Computed mutants of a minibinder against L,D-transpeptidase

The target was an L,D-transpeptidase from Bacteria; the sequence shown may be one domain of it.

Target sequence: MNDLYIDVDIRLQQLYLWQPHADGDLLIRQYPVSTALNGAGEASGSYRTPRGRHRIAERIGAGAPLFAAFQARVPTGEIWTPALDAACPGRDWILTRILWLDGLEPGRNQGGTVDSHDRYIYIHGTHEEHRIGSPASHGCIRMKNADVADLFDRVKTGTEVRISA

Starting binder sequence: RRREELEEFIARAIARAVISVDDEGNLYIRARRPRGLDPEESALFVRAVARIYRAAQEARRRRRR

Predicted complex (target, then binder):
């Protein structure tokens, strides 16, 4: 019941939410995502989405309105709108919720120069919802704002996230 | 050889999958996820189940739209 887990498929640009059951796992939700434009990769500075087992280390933004903006994991007080976006050309918006990932595989996505947590790899909402379904990020897993809010309410700190290419 | 064994296992799991819909119209697929799969093997299983899920959702959308 409390053992939900997430699969992220970089190839298909999809995120799947599963519930374990004795008779077989139940697929609860399937959400389109946008992962790194540069594809899969674990190295710091690669601008790639890291693979392997992760967990949600921290959930940030509980209760925030849709399109609430964050900077350095802190709400800015802004609510994204097309007008605000036009006033801030080129700004990379982190919106709605942040699920901050921590790697669970030492030497692959944990530690040294391959640490997903130290790379600030998130699942988060985006202002570019029209690009969801295709690679477009610099490493994070981007979602439509309503989708990441829904996912956020279903998961908890410690929920496993498995990312594959 | 290992790939063939995994594909056969996935086919059996798919054949036993149960599709259900709750009172709100949400679609669920129950499928036996084998234990002991490495991450790449798990991805193959998940993609196979998710393909069925997507097809079922599309079929439902066409009937509802």
């Amino acid at each position: 019941m409390n053992d939900l887990y997430i699969d992220v498929d970089i190839r298909l640009q999809q995120l799947y939410l599963w519930q374990p059951h004795a008779d077989g796992d139940l697929l609860i939700r399937q959400y389109p995502v946008s992962t790194a434009l540069n594809g899969a990769g674990e190295a710091s500075g690669s601008y790639r989405t890291p693979r392997g087992r992760h967990r949600i280390a921290e959930r940030i933004g509980a209760g925030a309105p849709l399109f609430a903006a964050f900077q350095a994991r802190v709400p800015t007080g802004e609510i994204w709108t097309p007008a605000l976006d036009a006033a801030c050309p080129g700004r990379d918006w982190i919106l709605t919720r942040i699920l901050w990932l921590d790697g669970l595989e030492p030497g692959r996505n944990q530690g040294g120069t391959v640490d997903s947590h130290d790379r600030y790899i998130y699942i988060h909402g985006t202002h570019e919802e029209h690009r969801i379904g295709s690679p477009a990020s610099h490493g994070c897993i981007r979602m439509k704002n309503a989708d990441v809010a829904d996912l956020f309410d279903r998961v908890k700190t410690g929920t496993e996230v498995r990312i594959s290419a | 050889r290992r790939r063939e064994e995994l594909e056969e296992f996935i086919a059996r799991a798919i054949a036993r999958a149960v599709i259900s819909v709750d009172d709100e119209g949400n679609l669920y697929i129950r499928a036996r996820r084998p234990r002991g799969l490495d991450p790449e093997e798990s991805a193959l299983f998940v993609r196979a189940v998710a393909r069925i899920y997507r097809a079922a959702q599309e079929a439902r959308r066409r009937r509802r739209r």

All structures and outcomes below were computed, as judgments of how good each interface looked to a model, and no experiment stands behind them.

1. p.Ile29Met/p.Arg32Glu/p.Arg33Glu left the binder a far weaker binder, by prediction, and the working design stayed as it was. In the binder's second strand, Ile29 had paired through its backbone with the target's Leu27. In the loop that follows, Arg32 lay lightly against the target's Asp23, Gly24 and Asp25, while Arg33 packed on and hydrogen-bonded to Tyr5 and formed a salt bridge with Asp7. The mutant gave no reliable complex from which to read new contacts. Reversing two positive charges together near acidic target residues may have hurt, but the three substitutions could not be separated.

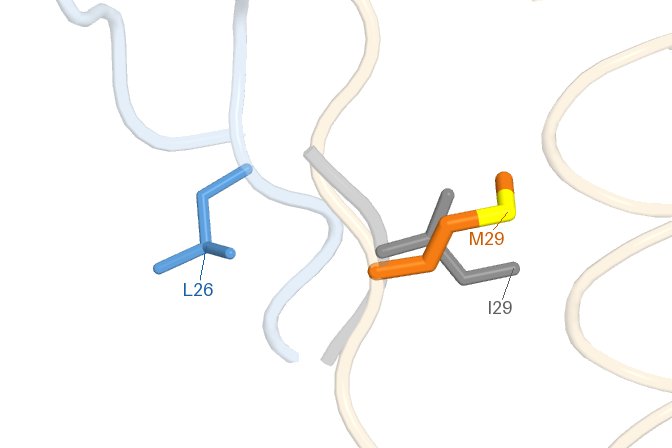
Close-up of p.Ile29Met near the target's Leu26, with the old side chain gray, the new one orange and the target blue. The close-ups each come from a single predicted structure, whose polar contacts are dashed; some don't hold up in repeat predictions, and the text doesn't count them.

2. In comparison to the working design, the mutant carrying p.Tyr53Phe showed a predicted loss of affinity for the target, and Tyr53 was kept. This residue sits on the binder's second helix, where it packed on the target's Leu27 and Gln30. The substitution removed only a hydroxyl, for which no hydrogen bond to the target had been seen. No dependable pose came back for the mutant, and the known contacts do not explain the result.

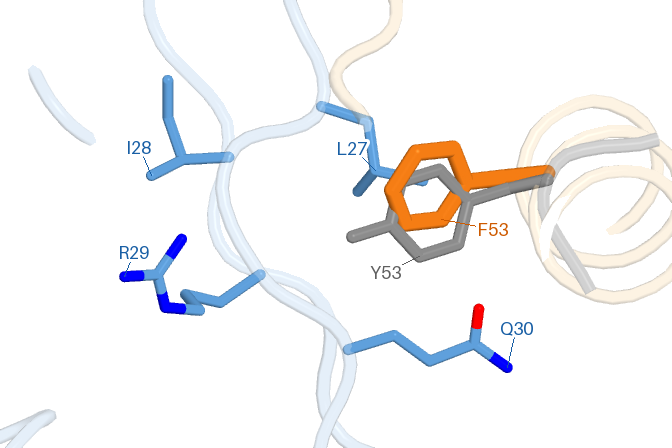
Close-up of p.Tyr53Phe near the target's Leu27, Ile28, Arg29 and Gln30.

3. As for p.Ala31Leu, the mutant ended up binding worse in the prediction, and Ala31 was retained. Ala31 lies in the second strand, and its backbone hydrogen-bonded to the backbone of the target's Asp25. The model could not place the leucine mutant with confidence. The larger side chain was perhaps too bulky for this site, though that is an inference from size alone.

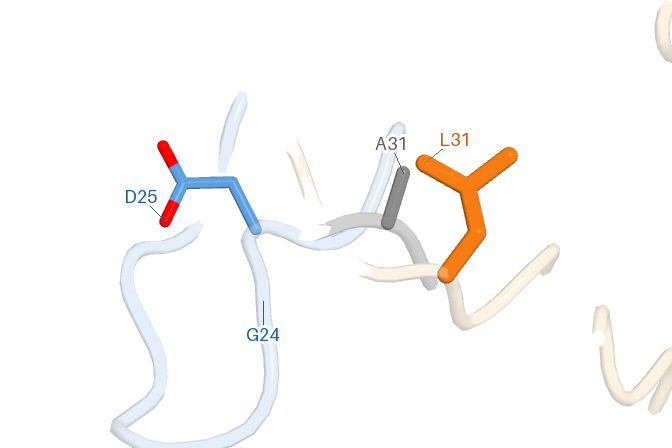
Close-up of p.Ala31Leu near the target's Gly24 and Asp25.

4. Here's what p.Arg54Glu did to this binder: it lowered the predicted affinity, so Arg54 stayed. On the second helix, Arg54 had only grazed the target's Gln30. Glutamate reversed its charge, but Gln30 is neutral, so that light contact gives no clear reason for the loss. The mutant's own contacts could not be read reliably.

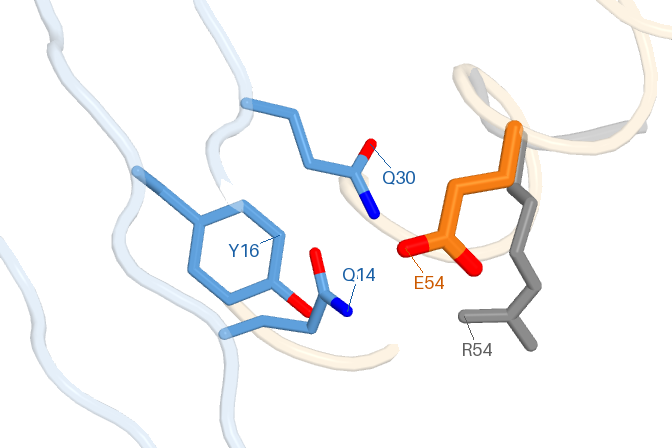
Close-up of p.Arg54Glu near the target's Gln14, Tyr16 and Gln30.

5. p.Tyr53Leu left the binder a stronger binder, by prediction, and Leu53 was carried forward. The new side chain made only slight contact with the target's Gln30, but the whole pose shifted. Binder Asp22 gained a salt bridge with the target's Arg29, though it also came near the like-charged Asp147, and binder Glu24 packed on Ala146. In exchange, Tyr28 lost its packing on Ile28, Ile29 its backbone pairing with Leu27, and Arg30 its packing on Asp23. The new salt bridge may have helped, but the mixed changes do not settle the matter.

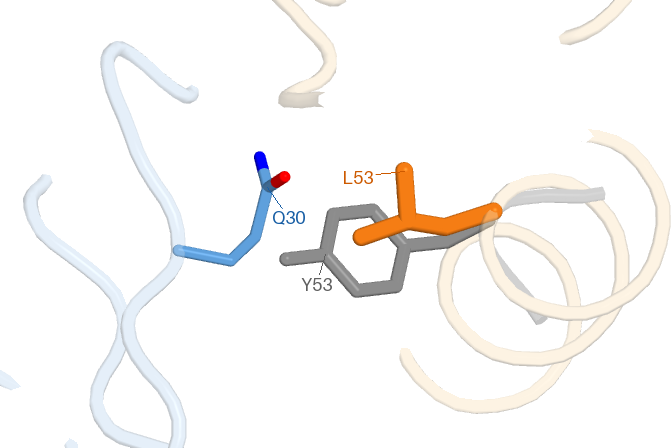
Close-up of p.Tyr53Leu near the target's Gln30.

6. In comparison to the working design, the mutant carrying p.Arg32Lys showed a large predicted loss of affinity for the target, and Arg32 was kept. In the shifted pose, this loop arginine packed on the target's His21 and Gly24, and its side chain hydrogen-bonded to His21 and to the backbone of Gly24. Lysine keeps the positive charge but has fewer hydrogen-bonding groups, so it may not have replaced both bonds. With no trustworthy pose for the mutant, this remains an inference.

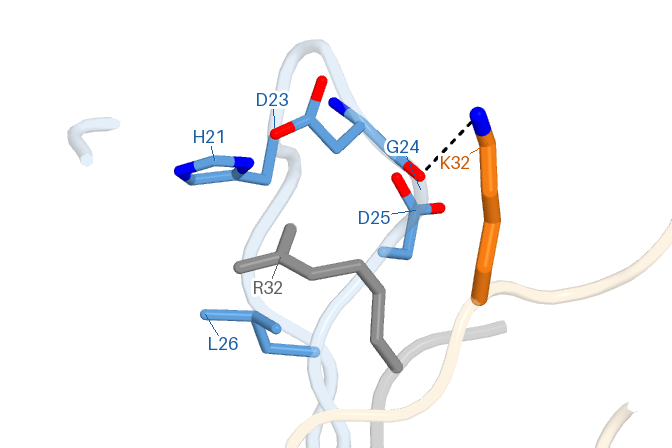
Close-up of p.Arg32Lys near the target's His21, Asp23, Gly24, Asp25 and Leu26.

7. As for p.Leu27Val/p.Pro39Glu/p.Leu53Phe, the mutant ended up binding better in the prediction, and all three substitutions were carried forward. Val27, in the second strand, lightly touched the target's Leu27 and Ile28, where the binder's own Leu27 had held no steady contact. Glu39, on the second helix, formed a salt bridge with Arg108 and packed on Ser164, despite the like charge of nearby Glu105. Phe53 packed on Leu27, Arg29 and Gln30. The pose shifted again: Tyr28 packed on Leu26 and Ile28, and Ile29 regained its backbone pairing with Leu27, while the contacts of Asp22 and Glu24 disappeared. The new charge pair and aromatic packing plausibly helped, but no single substitution can be credited.

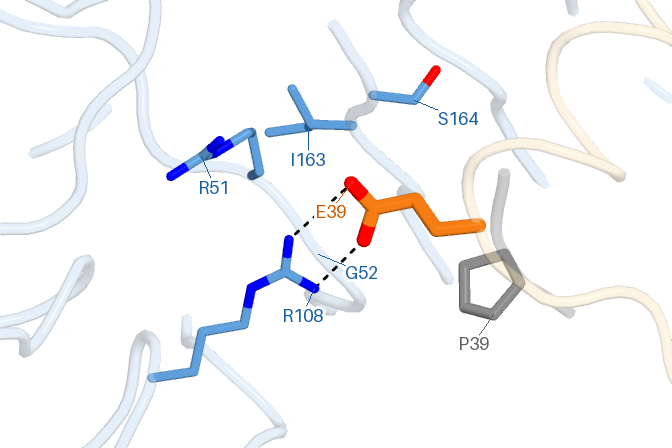
Close-up of p.Pro39Glu near the target's Arg51, Gly52, Arg108, Ile163 and Ser164.

8. Here's what p.Arg33Glu did to this binder: it kept the predicted affinity about unchanged, and Arg33 remained in the working design. The loop arginine had hydrogen-bonded to and packed on the target's Tyr5 and bridged to Asp7 and Asp25, with the like-charged Arg162 close by. Glutamate gave up those contacts but formed a salt bridge with Arg162. Elsewhere, Arg32 packed on Gly24 and Arg47 on Asp9, while Glu39 lost its packing on Ser164. The target offers both charges here, which may be why one pairing could stand in for the other.

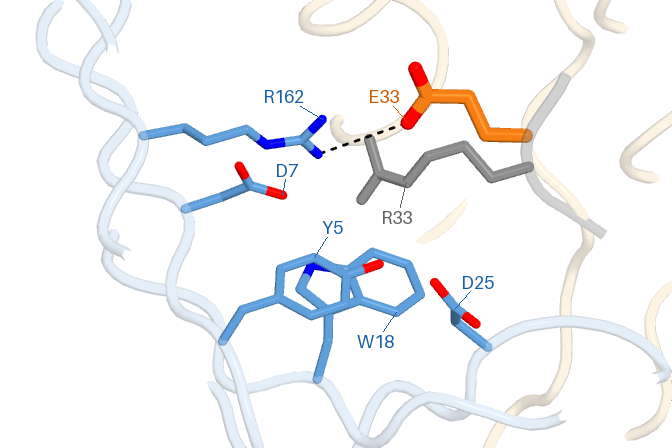
Close-up of p.Arg33Glu near the target's Tyr5, Asp7, Trp18, Asp25 and Arg162.

9. p.Ile29Glu/p.Arg33Gly/p.Arg47Lys/p.Phe53Ala left the binder a far weaker binder, by prediction, and none of the four was kept. Before the change, Ile29 paired with and packed on the target's Leu27, Arg33 held Tyr5, Asp7 and Asp25, and Phe53 packed on Leu27, Arg29 and Gln30. Arg47, on the second helix, bridged to Asp9 and packed on Arg11 and Leu12. The mutant's pose was too uncertain to describe. Losing the large side chains at 33 and 53 together probably cost contact, but the share of each substitution is unknown.

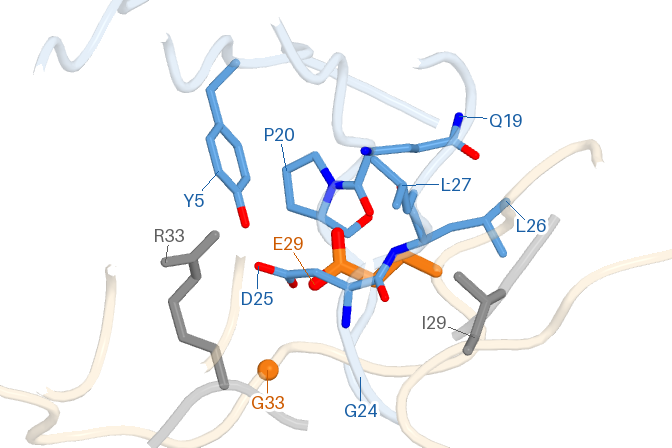
Close-up of p.Ile29Glu/p.Arg33Gly near the target's Tyr5, Gln19, Pro20, Gly24, Asp25, Leu26 and Leu27.

10. In comparison to the working design, the mutant carrying p.Ala31Val showed a predicted gain in affinity for the target, and Val31 was carried forward. The backbone hydrogen bond to the target's Asp25 survived, and the new side chain packed on Trp18. Arg33 lost its salt bridge with Asp25 but kept the one with Asp7. The added nonpolar contact with Trp18 is a likely reason for the gain: valine is larger than alanine, yet smaller than the leucine tried earlier.

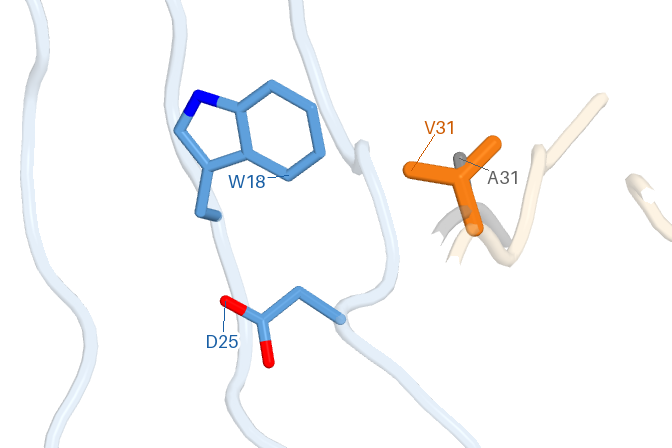
Close-up of p.Ala31Val near the target's Trp18 and Asp25.

11. As for p.Glu39Tyr/p.Ala50Ser/p.Arg54Asn, the mutant ended up binding far worse in the prediction, and the working design was unchanged. All three positions are on the second helix. Tyr39 packed on the target's Gly52, Arg53, Glu105 and Arg108 and hydrogen-bonded to Glu105 and to the backbone of Arg53, but the salt bridge of Glu39 with Arg108 was gone. Ser50 still packed on Tyr16 and added hydrogen bonds to Tyr16 and Gln30. Asn54 exchanged packing on Gln30 for a hydrogen bond to it. Contacts had increased overall, so they do not explain the large loss.

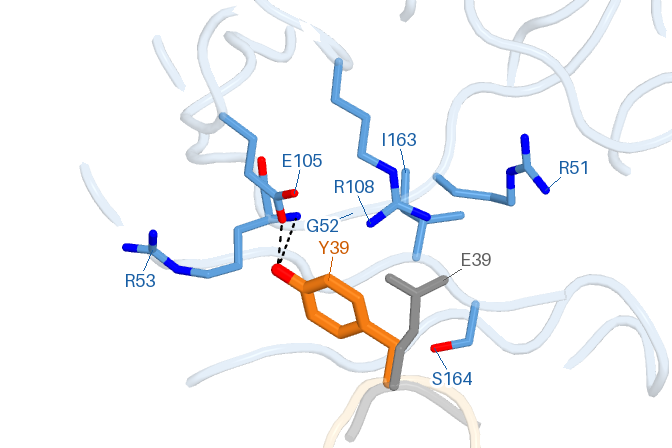
Close-up of p.Glu39Tyr near the target's Arg51, Gly52, Arg53, Glu105, Arg108, Ile163 and Ser164.

12. Here's what p.Glu4Ala/p.Ile29Val/p.Arg32Lys/p.Ile52Val did to this binder: it raised the predicted affinity, and all four substitutions were carried forward. Positions 4 and 52, on the first and second helices, had no steady target contact before or after. Val29 kept the backbone pairing with the target's Leu27. Lys32 only brushed Ala22, Asp23 and Gly24, where Arg32 had packed on Asp23; in this pose the arginine no longer made the hydrogen bonds seen in trial 6. Nearby, Val49 now packed on Leu27 and Phe53 on Ile28. This extra nonpolar packing may have helped, but the gain belongs to the group.

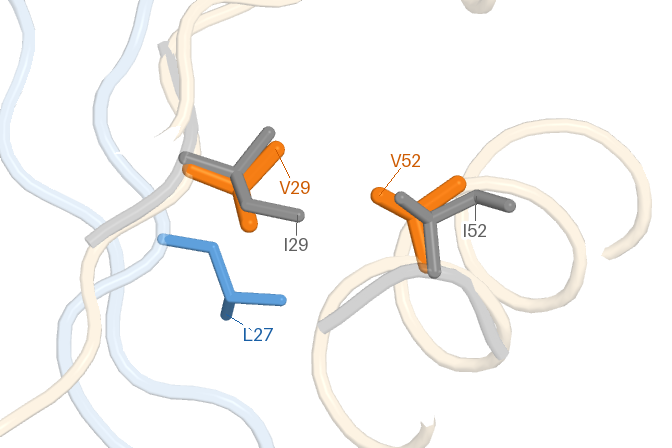
Close-up of p.Ile29Val/p.Ile52Val near the target's Leu27.

13. p.Glu39Ala/p.Val46Ile/p.Ala50Val left the binder a far weaker binder, by prediction, and none was kept. Ala39 lost the salt bridge with the target's Arg108 and the packing on Ser164. Ile46 still packed on Asp7, Tyr16 and Trp18, and Val50 still packed on Tyr16, while Arg33 gained packing on Asp25. The missing charge pair is the clearest visible loss, though the two bulkier side chains could also have contributed.

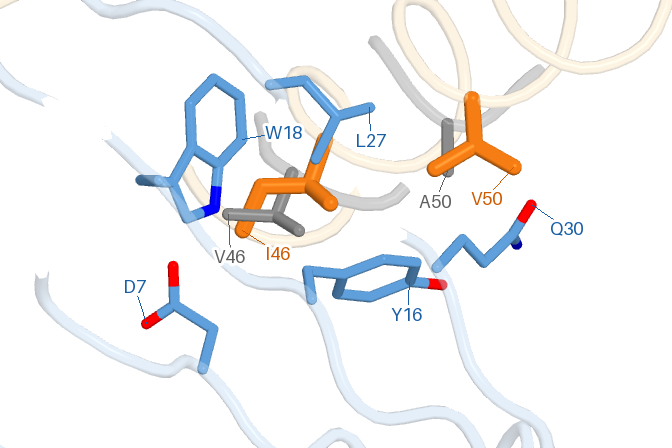
Close-up of p.Val46Ile/p.Ala50Val near the target's Asp7, Tyr16, Trp18, Leu27 and Gln30.

14. In comparison to the working design, the mutant carrying p.Val29Met/p.Val46Ala/p.Ala50Leu showed a large predicted loss of affinity for the target, and it was set aside. Met29 preserved the backbone pairing with Leu27. Ala46 lost the packing on the target's Asp7, Tyr16 and Trp18, while Leu50 reached Gln14, Tyr16 and Gln30. Binder Asn26 gained a hydrogen bond to Arg29, but Arg33 lost its bond to Tyr5, Val49 its packing on Leu27, and Phe53 its packing on Ile28. The small alanine at 46 probably left contact unfilled, although the three substitutions were not tested apart.

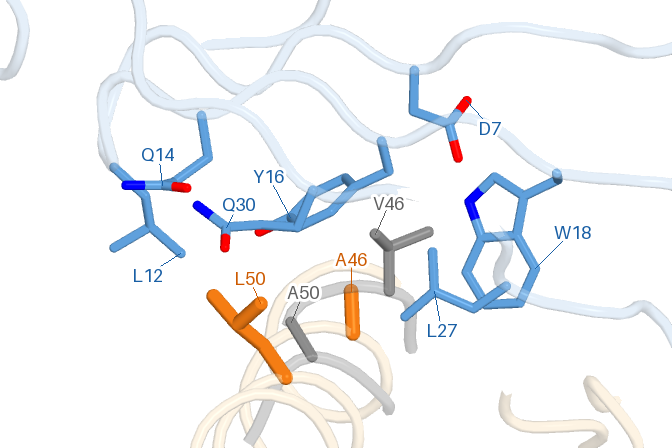
Close-up of p.Val46Ala/p.Ala50Leu near the target's Asp7, Leu12, Gln14, Tyr16, Trp18, Leu27 and Gln30.

15. As for p.Val29Ala/p.Ala43Leu/p.Arg54Phe, the mutant ended up binding far worse in the prediction, and the working design stood. Ala29 kept the backbone pairing with the target's Leu27. On the second helix, Leu43 packed on Asp9 and Ser164, where Ala43 had only touched Ser164, and Phe54 made slight contact with Gln30. Packing was lost from Glu39 to Ser164, Val49 to Leu27 and Phe53 to Ile28. Those losses may have outweighed the gain at 43, but no one substitution can be blamed.

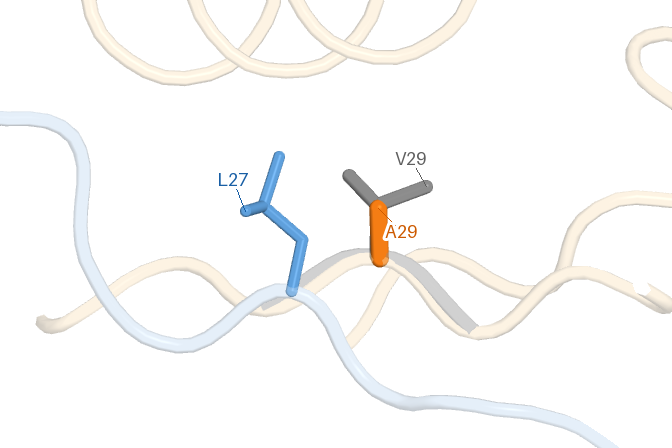
Close-up of p.Val29Ala near the target's Leu27.

16. Here's what p.Asp38Thr did to this binder: it kept the predicted affinity about unchanged, and Asp38 stayed. This loop residue had no steady contact with the target, and neither did threonine. That distance from the target fits the small effect.

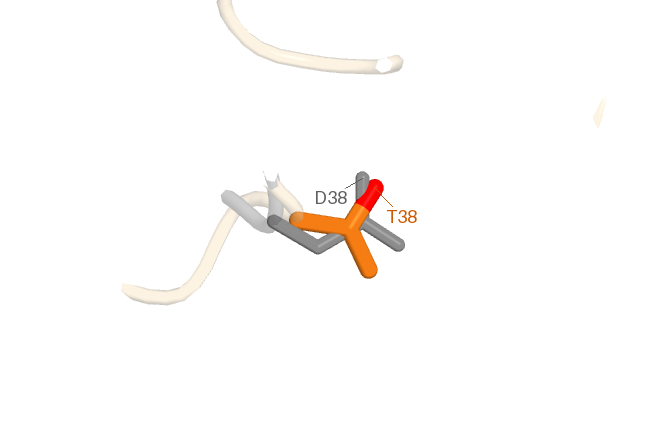
Close-up of p.Asp38Thr, with no target residue close enough to be drawn.

17. p.Ala59Glu left the binder about as good a binder as before, by prediction, and Ala59 was retained. The position lies late in the second helix, away from the target. Even a new negative charge made no steady contact there, which is consistent with the unchanged outcome.

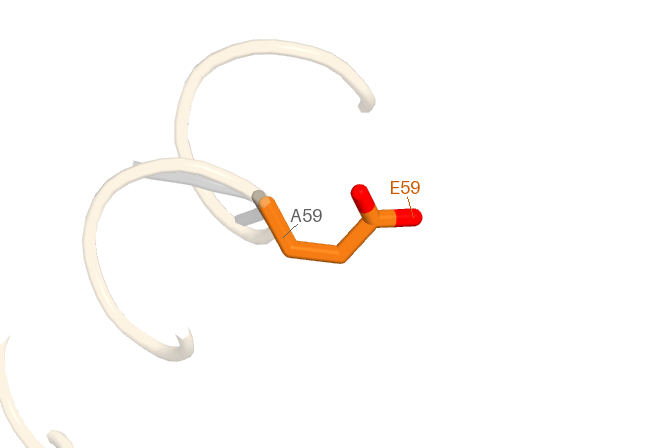
Close-up of p.Ala59Glu, with no target residue close enough to be drawn.

18. In comparison to the working design, the mutant carrying p.Arg2Thr/p.Ser20Gly showed a predicted gain in affinity for the target, and both substitutions were carried forward. Position 2 is in the loop at the start of the chain and position 20 is in the first strand. Neither touched the target steadily before or after, so the contacts do not explain the gain or divide it between the two.

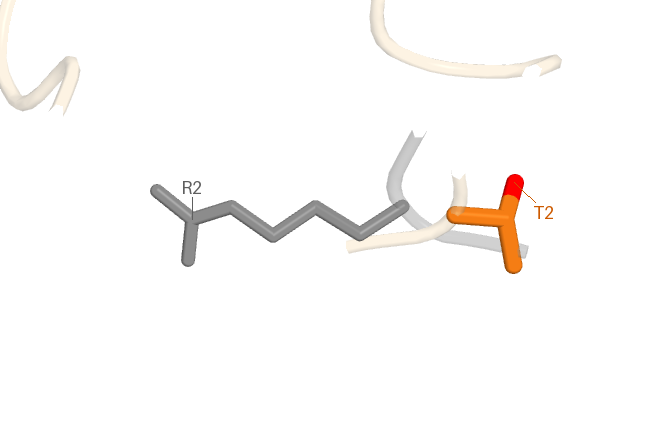
Close-up of p.Arg2Thr, with no target residue close enough to be drawn.

19. As for p.Val31Trp/p.Glu39His/p.Val46Tyr, the mutant ended up binding far worse in the prediction, and all three substitutions were dropped. Val31 had packed on the target's Trp18 and paired with Asp25, Glu39 had bridged to Arg108, and Val46 had packed on Tyr16 and Trp18. The mutant's complex could not be modelled with confidence. Two much larger aromatic side chains may have been hard to fit, but the combined test leaves the cause open.

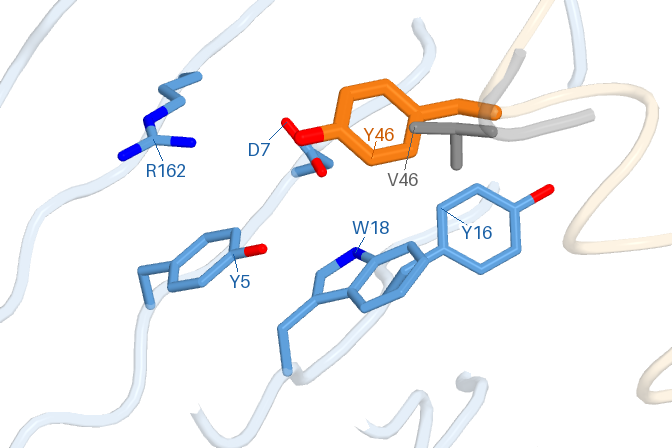
Close-up of p.Val46Tyr near the target's Tyr5, Asp7, Tyr16, Trp18 and Arg162.

The best design was therefore the one reached in trial 18, predicted to bind far better than the starting design. Relative to the start it carried p.Arg2Thr/p.Glu4Ala/p.Ser20Gly/p.Leu27Val/p.Ile29Val/p.Ala31Val/p.Arg32Lys/p.Pro39Glu/p.Ile52Val/p.Tyr53Phe.

Final binder sequence: RTRAELEEFIARAIARAVIGVDDEGNVYVRVKRPRGLDEEESALFVRAVARVFRAAQEARRRRRR

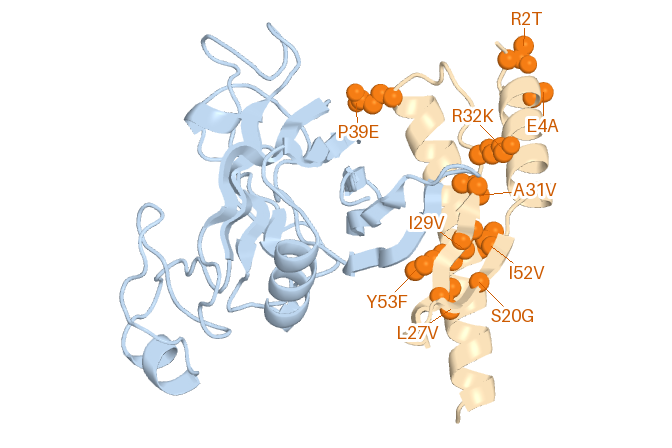
The whole final complex, with the target pale blue, the binder pale orange and the side chains that differ from the start shown as orange spheres.

What this target wants from a binder, as far as the predictions go, is a strand paired along its edge and a helix with compact nonpolar and well-placed charged side chains. In the strand, binder residues 29 and 31 pair through their backbones with the target's Leu27 and Asp25. Valine was favored at 31, where it also meets Trp18; leucine was predicted to be worse, and tryptophan appeared only in a losing group. Valine at 29 belonged to a winning group, but its own effect is unknown.

On the helix, the predictions favor keeping Val46 against Tyr16 and Trp18, Val49 against Trp18 and Leu27, and the small Ala50 against Tyr16. Replacements at 46 and 50 were all in losing groups, so caution is wiser than a firm rule. Position 53 depends on its surroundings: phenylalanine was worse than tyrosine at the start, yet it packs broadly on Leu27, Ile28, Arg29 and Gln30 in the final design.

For charge, Glu39 suits Arg108 and Arg47 suits Asp9, though neither was tested alone. Arg33 pairs with Asp7, but glutamate was predicted to do about as well by pairing with Arg162. At 32, lysine was harmful in one pose and acceptable within a group in another. Arg54 is best left in place, since glutamate alone was predicted to weaken binding. The predictions advise against oversized side chains at 31, against giving up the charge at 39, and against assuming that more contacts mean tighter binding.